# Side-chain swaps in a minibinder against an AraC-type domain protein

The target is an AraC-type arabinose-binding/dimerisation domain-containing protein from Mycobacteriaceae, and the sequence used here may cover just one domain.

Target sequence: MSATVSTPNPGRWLEVLLRRQPHQIIDNHGAPYLQRWYLIPRNRLCNIYLHRFVASDDPTCHDHPWAFASVILRGGYTEIQPDRITVRRAGSFAVRRAQHRHSVRLPRTADGREIPCLTVIITGPRVRNWGFWCPDRNQADRFVPWRQFGPGGCGESQTEVAQR

Starting minibinder, 81 residues: SKITMADILKFVRPLIRGAIHTVDPNDPEKLKEFKRFAKEWIEEFEFELDDIDDDSEDSKEAKEILREMIDDLRAFLARFQ

Structure prediction before any mutation:
Amino acid sequence: MSATVSTPNPGRWLEVLLRRQPHQIIDNHGAPYLQRWYLIPRNRLCNIYLHRFVASDDPTCHDHPWAFASVILRGGYTEIQPDRITVRRAGSFAVRRAQHRHSVRLPRTADGREIPCLTVIITGPRVRNWGFWCPDRNQADRFVPWRQFGPGGCGESQTEVAQR
Amino acid sequence: SKITMADILKFVRPLIRGAIHTVDPNDPEKLKEFKRFAKEWIEEFEFELDDIDDDSEDSKEAKEILREMIDDLRAFLARFQ
């Protein structure tokens, strides 16, 4: 499993927030990737998250379980989509459908360290299972649900590509 | 540089207000859910209000903001009872 979600600081929603601690940490490949604060109590209809990216996404584009609006508060990132690459900077506002596919790449310092990016997102209700869109030889990309996206990334399709 | 409880609550209060103001009164299922959320959120704020037990200036201000947030939610519930 390449991505794991943890609750590093159990407690009531407001208690955790007033301690300035993230409500969730998402690890990627065993390393911290995303810190998440709930700016309102988490619910099934509408959420407002503060996100601090501390590492880039997996290069494989992924989609989302809900539609969302995104504002960058500090830093920036390159948004890689299947057919375009866009640079987003602080102040950027974007609205995305749940089906929007992208991979986020953080800028790097001269010595290679990734520069964190702080964003706020506003989400709608969960409307789908999200995952990664892996290249498949001679065909449209193959959808891999996020829980099945392992440490090798698109492992099965990469193995298939290497054998082709 | 130190962010206080009052600072956090000042930031969060308009988000809470914004969330409940997005409720479409003509969508009875969402209205029912947001009424349930408001009741749960009041309980959360009341717990924190009781949990703050010192008399620092930050604590006094934080309690005042918490009371205002509870009032916001009670007004919402009264409007859609």

The site is largely hydrophobic. One side is a helical stretch carrying target W13, L14, L17 and L18, flanked by R12 and R20. The other consists of target loop residues L39, I40, P41, N43, R44 and L45, together with I48 on a strand. The binder meets this surface with its N-terminal loop and first two helices.

All structures and outcomes here come from computation, and none from measurement. Each candidate makes one swap in the reference, the best design so far.

## 1. K30M

The predicted outcome of K30M for engagement of the target is a loss. Binder K30, on helix 2, rests against target L45, whereas methionine only grazes it. A hydrophobic side chain might seem the natural partner for leucine, but lysine has a long hydrocarbon stem of its own. That stem may already supply the useful contact while the charged tip stays in water. The starting design remains the reference.

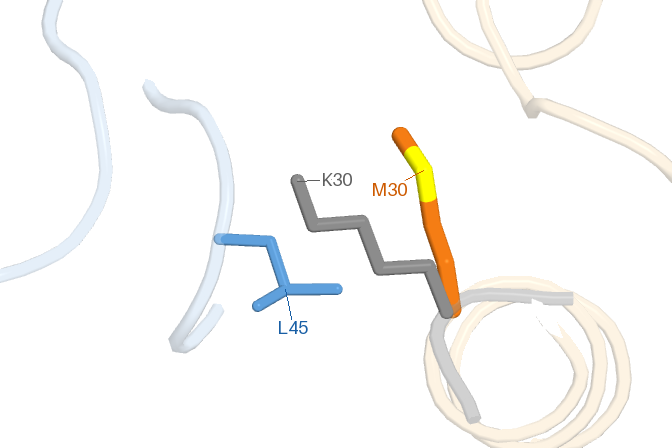
K30M beside target L45, with the old side chain in gray, the new one in orange and the target in blue. These views use one predicted model apiece and draw its polar contacts as dashes; a bond that most other predictions lack is treated as absent in the text.

## 2. W41Y

Under W41Y, the predicted affinity of this binder moves sharply downward. Binder W41, on helix 2, lies against target P41, a familiar pairing of an aromatic face with a proline ring. With tyrosine, the binder cannot be placed reliably, so its new contacts are unknown. A plausible reading is that the smaller ring covers too little of this target loop. The reference keeps W41.

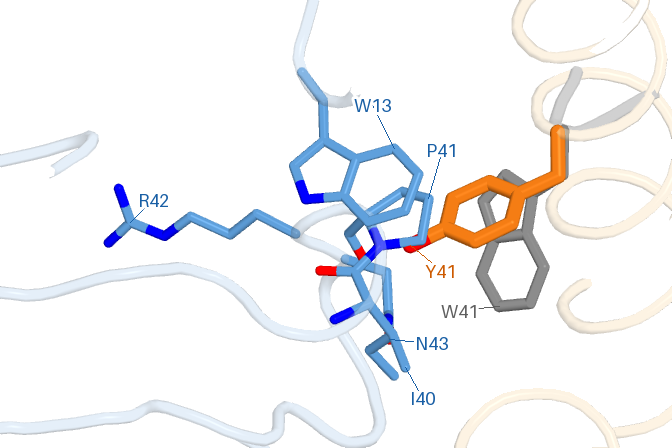
W41Y laid onto the reference pose, with target W13, I40, P41, R42 and N43.

## 3. F37Y

F37Y in the binder, when compared with the reference, produces tighter predicted binding. Binder F37, on helix 2, contacts target N43 and L45. Tyrosine stays against N43 and adds a hydrogen bond to the backbone of target R44. The added hydroxyl probably explains the gain, since it satisfies a polar group on the loop without giving up the ring. This candidate becomes the reference.

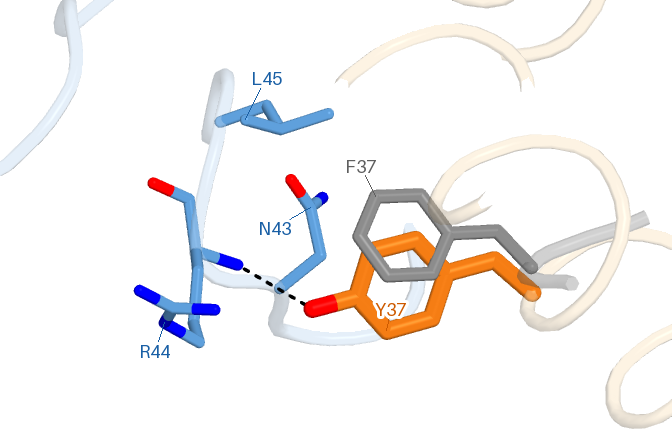
F37Y with target N43, R44 and L45.

## 4. I8W

The computed outcome of I8W is a large loss. Binder I8, on helix 1, nestles against target L17 and L18, and the tryptophan variant has no dependable bound arrangement. Both side chains are hydrophobic, so size and shape are the likely problem: a rigid indole may not fit where the compact isoleucine does. I8 stays in the binder.

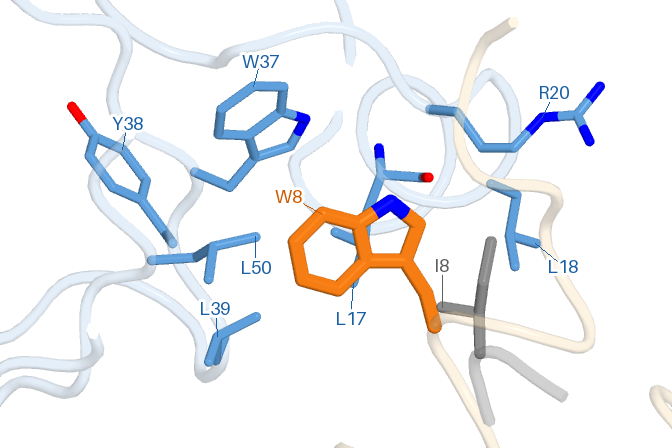
I8W laid onto the reference pose, among target residues including L17, L18, R20 and L39.

## 5. W41F

Under W41F, modelled affinity falls steeply. The reference holds binder W41 against target P41, but with phenylalanine the placement of the binder is uncertain. Phenylalanine has no hydroxyl, so that group alone is unlikely to explain the earlier tyrosine result. Both losses point instead to something the indole provides, perhaps its broader face. The swap is dropped.

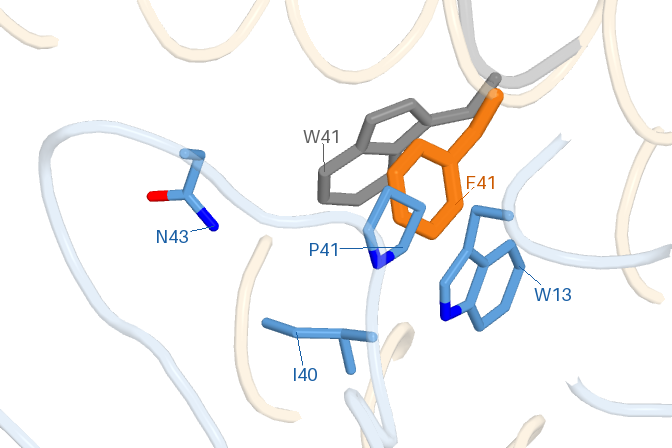
W41F superimposed on the reference pose, with target W13, I40, P41 and N43.

## 6. L9A

Compared with the reference, L9A produces much looser predicted binding. Binder L9 reaches from helix 1 to target L18, while alanine makes no lasting contact with the target. Trimming leucine to a methyl group probably leaves a gap in the hydrophobic packing against the target helix. Alanine generally suits helices, which makes lost contact a likelier cause than a disrupted backbone. The binder keeps L9.

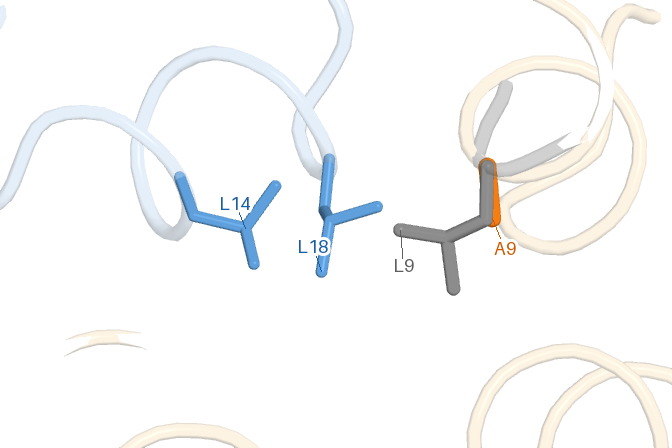
L9A next to target L14 and L18.

## 7. Y37D

The expected outcome of Y37D for target engagement is a loss. Binder Y37 lies against target N43 and hydrogen-bonds to the R44 backbone. Aspartate loses that bond and only brushes N43, and binder E33 also loses its contact with target L45. A negative charge near target R44 might look attractive, but aspartate seems too short to do the work of the ring and its hydroxyl. Y37 is retained.

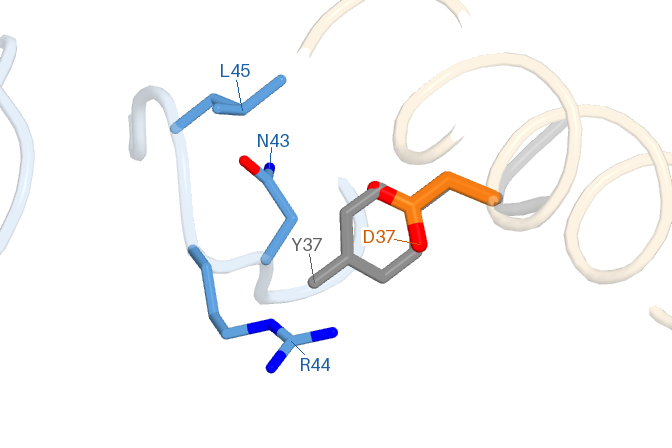
Y37D with target N43, R44 and L45.

## 8. W41V

Under W41V, the computed affinity moves far downward. Where binder W41 gave a defined contact with target P41, valine leaves no trustworthy model of the complex. Hydrophobic character alone appears insufficient here. Valine has little reach and no flat face, and its branching near the backbone is also less comfortable in a helix. The reference is unchanged.

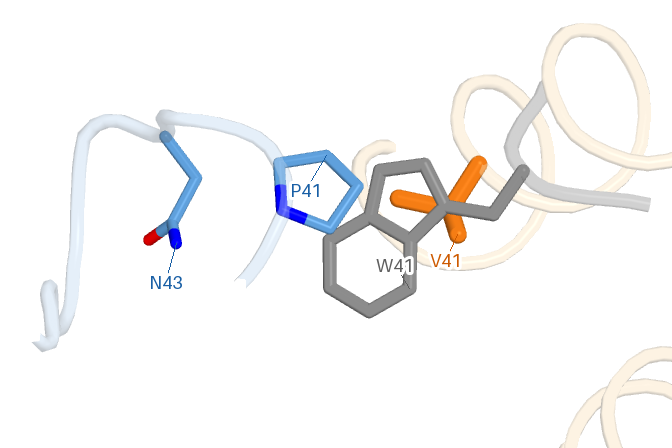
W41V near target P41 and N43.

## 9. E44W

E44W, set against the reference, produces far looser modelled binding. Binder E44, on helix 2, touches target W13 and L14 and hydrogen-bonds to their backbone. A carboxylate suits the start of a helix, where backbone NH groups lack partners. Tryptophan cannot accept those bonds and adds considerable bulk. Either could explain the loss, but the variant's position is too uncertain to tell. The binder keeps E44.

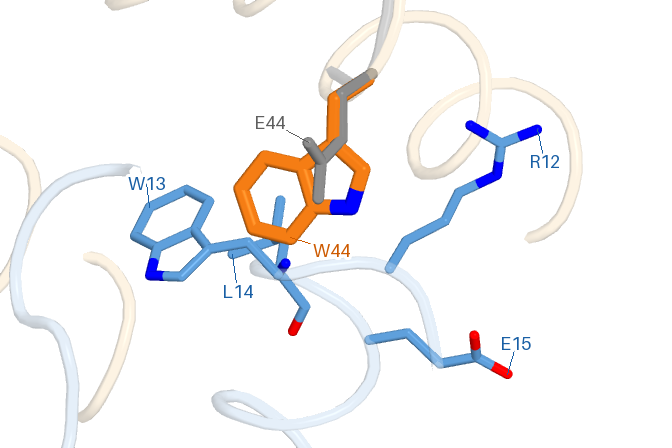
E44W laid onto the reference pose, with target R12, W13, L14 and E15.

## 10. F45L

The predicted outcome of F45L is essentially no change. Binder F45, on helix 2, sits against target W13 and L14, while the leucine replacing it only skims L14. Contact shrinks at no clear cost, which suggests that this ring contributes less than its place in the interface implies. With no gain from the swap, the reference keeps F45.

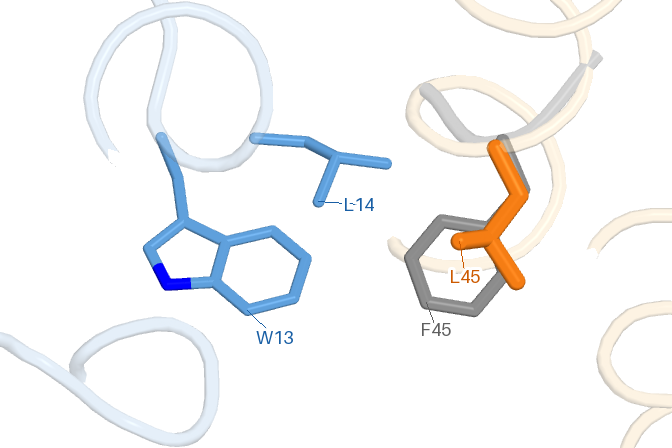
F45L beside target W13 and L14.

## 11. W41S

Under W41S, expected affinity drops a long way. Serine is small and polar, with little surface to replace that of binder W41 against target P41, and no reliable complex emerges. Tyrosine, phenylalanine, valine and serine all fare badly despite their different chemistry. The simplest inference is that this spot needs the size and shape of tryptophan, which stays.

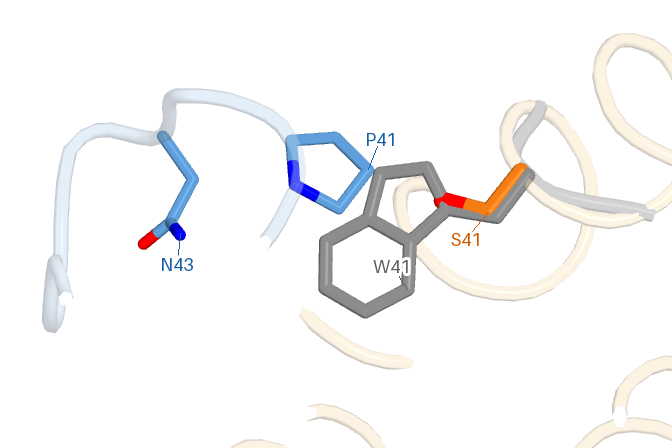
W41S superimposed on the reference pose, with target P41 and N43.

## 12. M5E

M5E in the binder produces tighter predicted binding than the reference. At this helix 1 position, methionine and glutamate both lean on target L18, so the contacts do not explain the gain. Glutamate may keep the packing through its stem while its charge favors the start of the binder helix, though that is conjecture. The new reference carries M5E/F37Y.

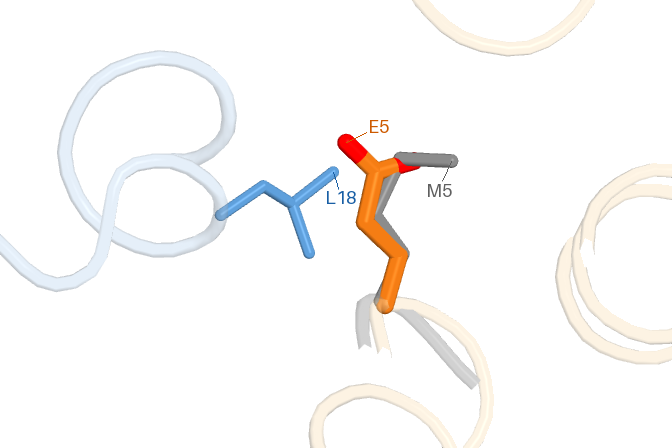
M5E next to target L18.

## 13. V12R

The modelled outcome of V12R for engagement of the target is a large loss. In the reference, binder V12 on helix 1 makes only light contact with target W13, L17 and L39. The arginine variant cannot be positioned with confidence. Light contact need not mean spare room, and a long, charged side chain probably fits poorly among these hydrophobic neighbors. The binder keeps V12.

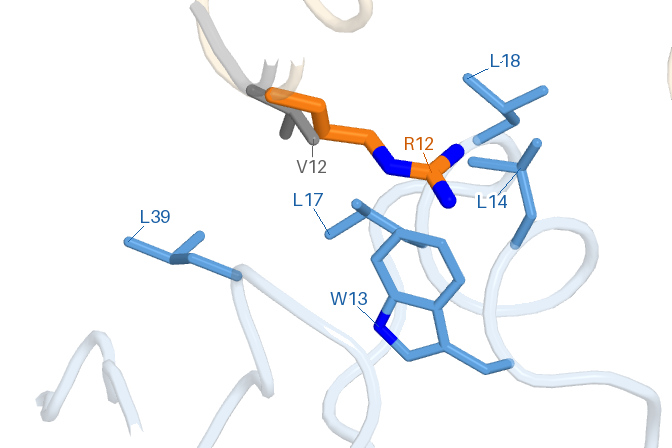
V12R laid onto the reference pose, with target W13, L14, L17, L18 and L39.

## 14. F11W

Under F11W, predicted affinity hardly moves. Binder F11, on helix 1, rests on target L39, whereas tryptophan finds no consistent partner on the target. The larger ring may be tolerated because it can point away from the interface, and the lost contact appears to matter little. F11 remains in the reference.

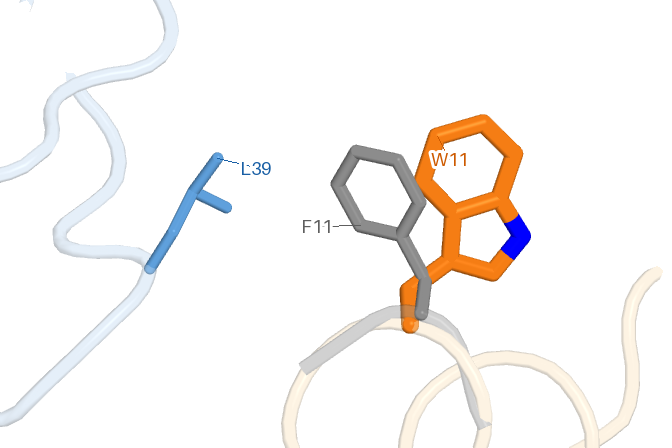
F11W beside target L39.

## 15. E64K

E64K, when compared with the reference, produces roughly equivalent computed binding. Binder position 64 is on helix 3, and neither glutamate nor lysine there holds a contact with the target. The charge reversal is presumably too far from the site to matter. It is not carried forward.

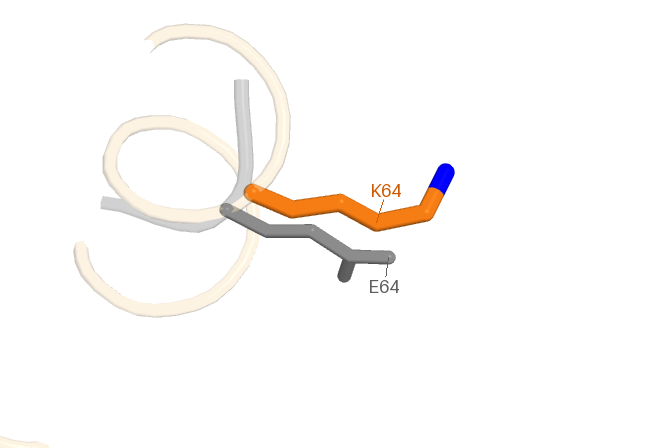
E64K, with no target residue close enough to be drawn.

## 16. A19M

The expected outcome of A19M is no appreciable change. Binder A19, on helix 1, just reaches target I40, while methionine settles against target I40 and L45. The added contact brings no evident benefit, perhaps because ordering a flexible side chain costs about as much as the packing returns. The reference keeps A19.

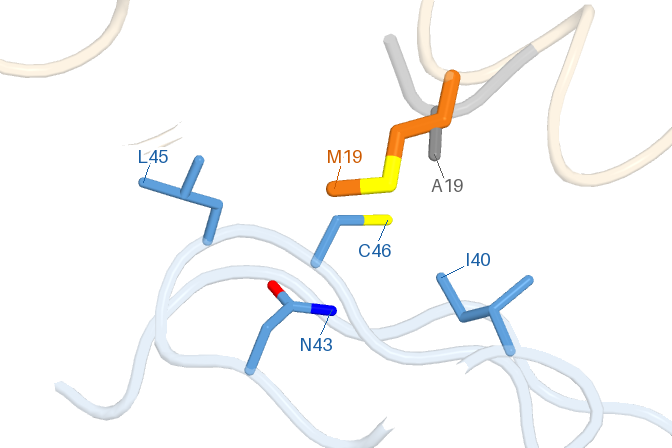
A19M with target I40, N43, L45 and C46.

## 17. I3P

Under I3P, the predicted affinity of this binder moves upward. Binder position 3, in the N-terminal loop, hydrogen-bonds through its backbone to target R20 both before and after the swap. Neighboring binder K2 now also lies against R20, although this brings like charges together. Proline restricts backbone motion and may hold the loop in a shape suited to the hydrogen bond and the added packing. The swap is kept.

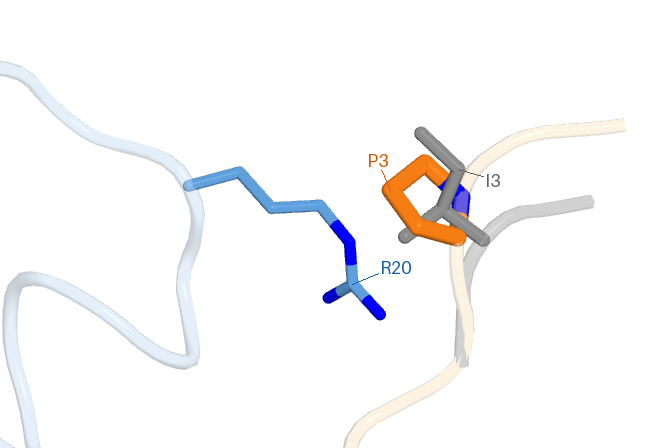
I3P next to target R20.

## The resulting design

The best design overall is I3P/M5E/F37Y. Its predicted binding is far better than that of the starting design, and its interface is modelled with confidence.

Final sequence: SKPTEADILKFVRPLIRGAIHTVDPNDPEKLKEFKRYAKEWIEEFEFELDDIDDDSEDSKEAKEILREMIDDLRAFLARFQ

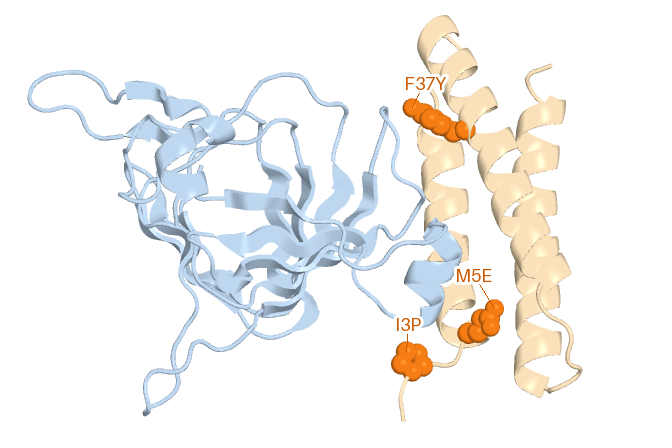
The whole final complex, with the target in pale blue, the binder in pale orange and the side chains changed by I3P/M5E/F37Y as orange spheres.

## What this target wants from a binder

Along the target's 39–45 loop, the predictions favor specific aromatic side chains. Binder position 41 needs tryptophan, which lies against target I40 and P41 in the final model, and every replacement tried is a large loss. At binder position 37, tyrosine does best of those tried, combining ring packing with a hydrogen bond to the target R44 backbone.

Along the target helix, the predictions favor aliphatic side chains of the existing sizes at binder I8, L9 and V12. They also favor glutamate at binder position 44, which in the final model bonds to the target L14 backbone and forms a salt bridge with target R12. Toward the edges, the preferred binder residues are P3 near target R20, E5 on target L18 and K30 on target L45.

The binder changes to avoid, by these predictions, are a smaller residue at 41, a much shorter one at 9 or 37, tryptophan at 8 or 44, and arginine at 12. Binder positions 11, 19, 45 and 64 tolerate the swaps tried without benefiting from them. Side-chain fit and hydrogen bonds involving the backbone appear to be better guides here than the sheer amount of contact.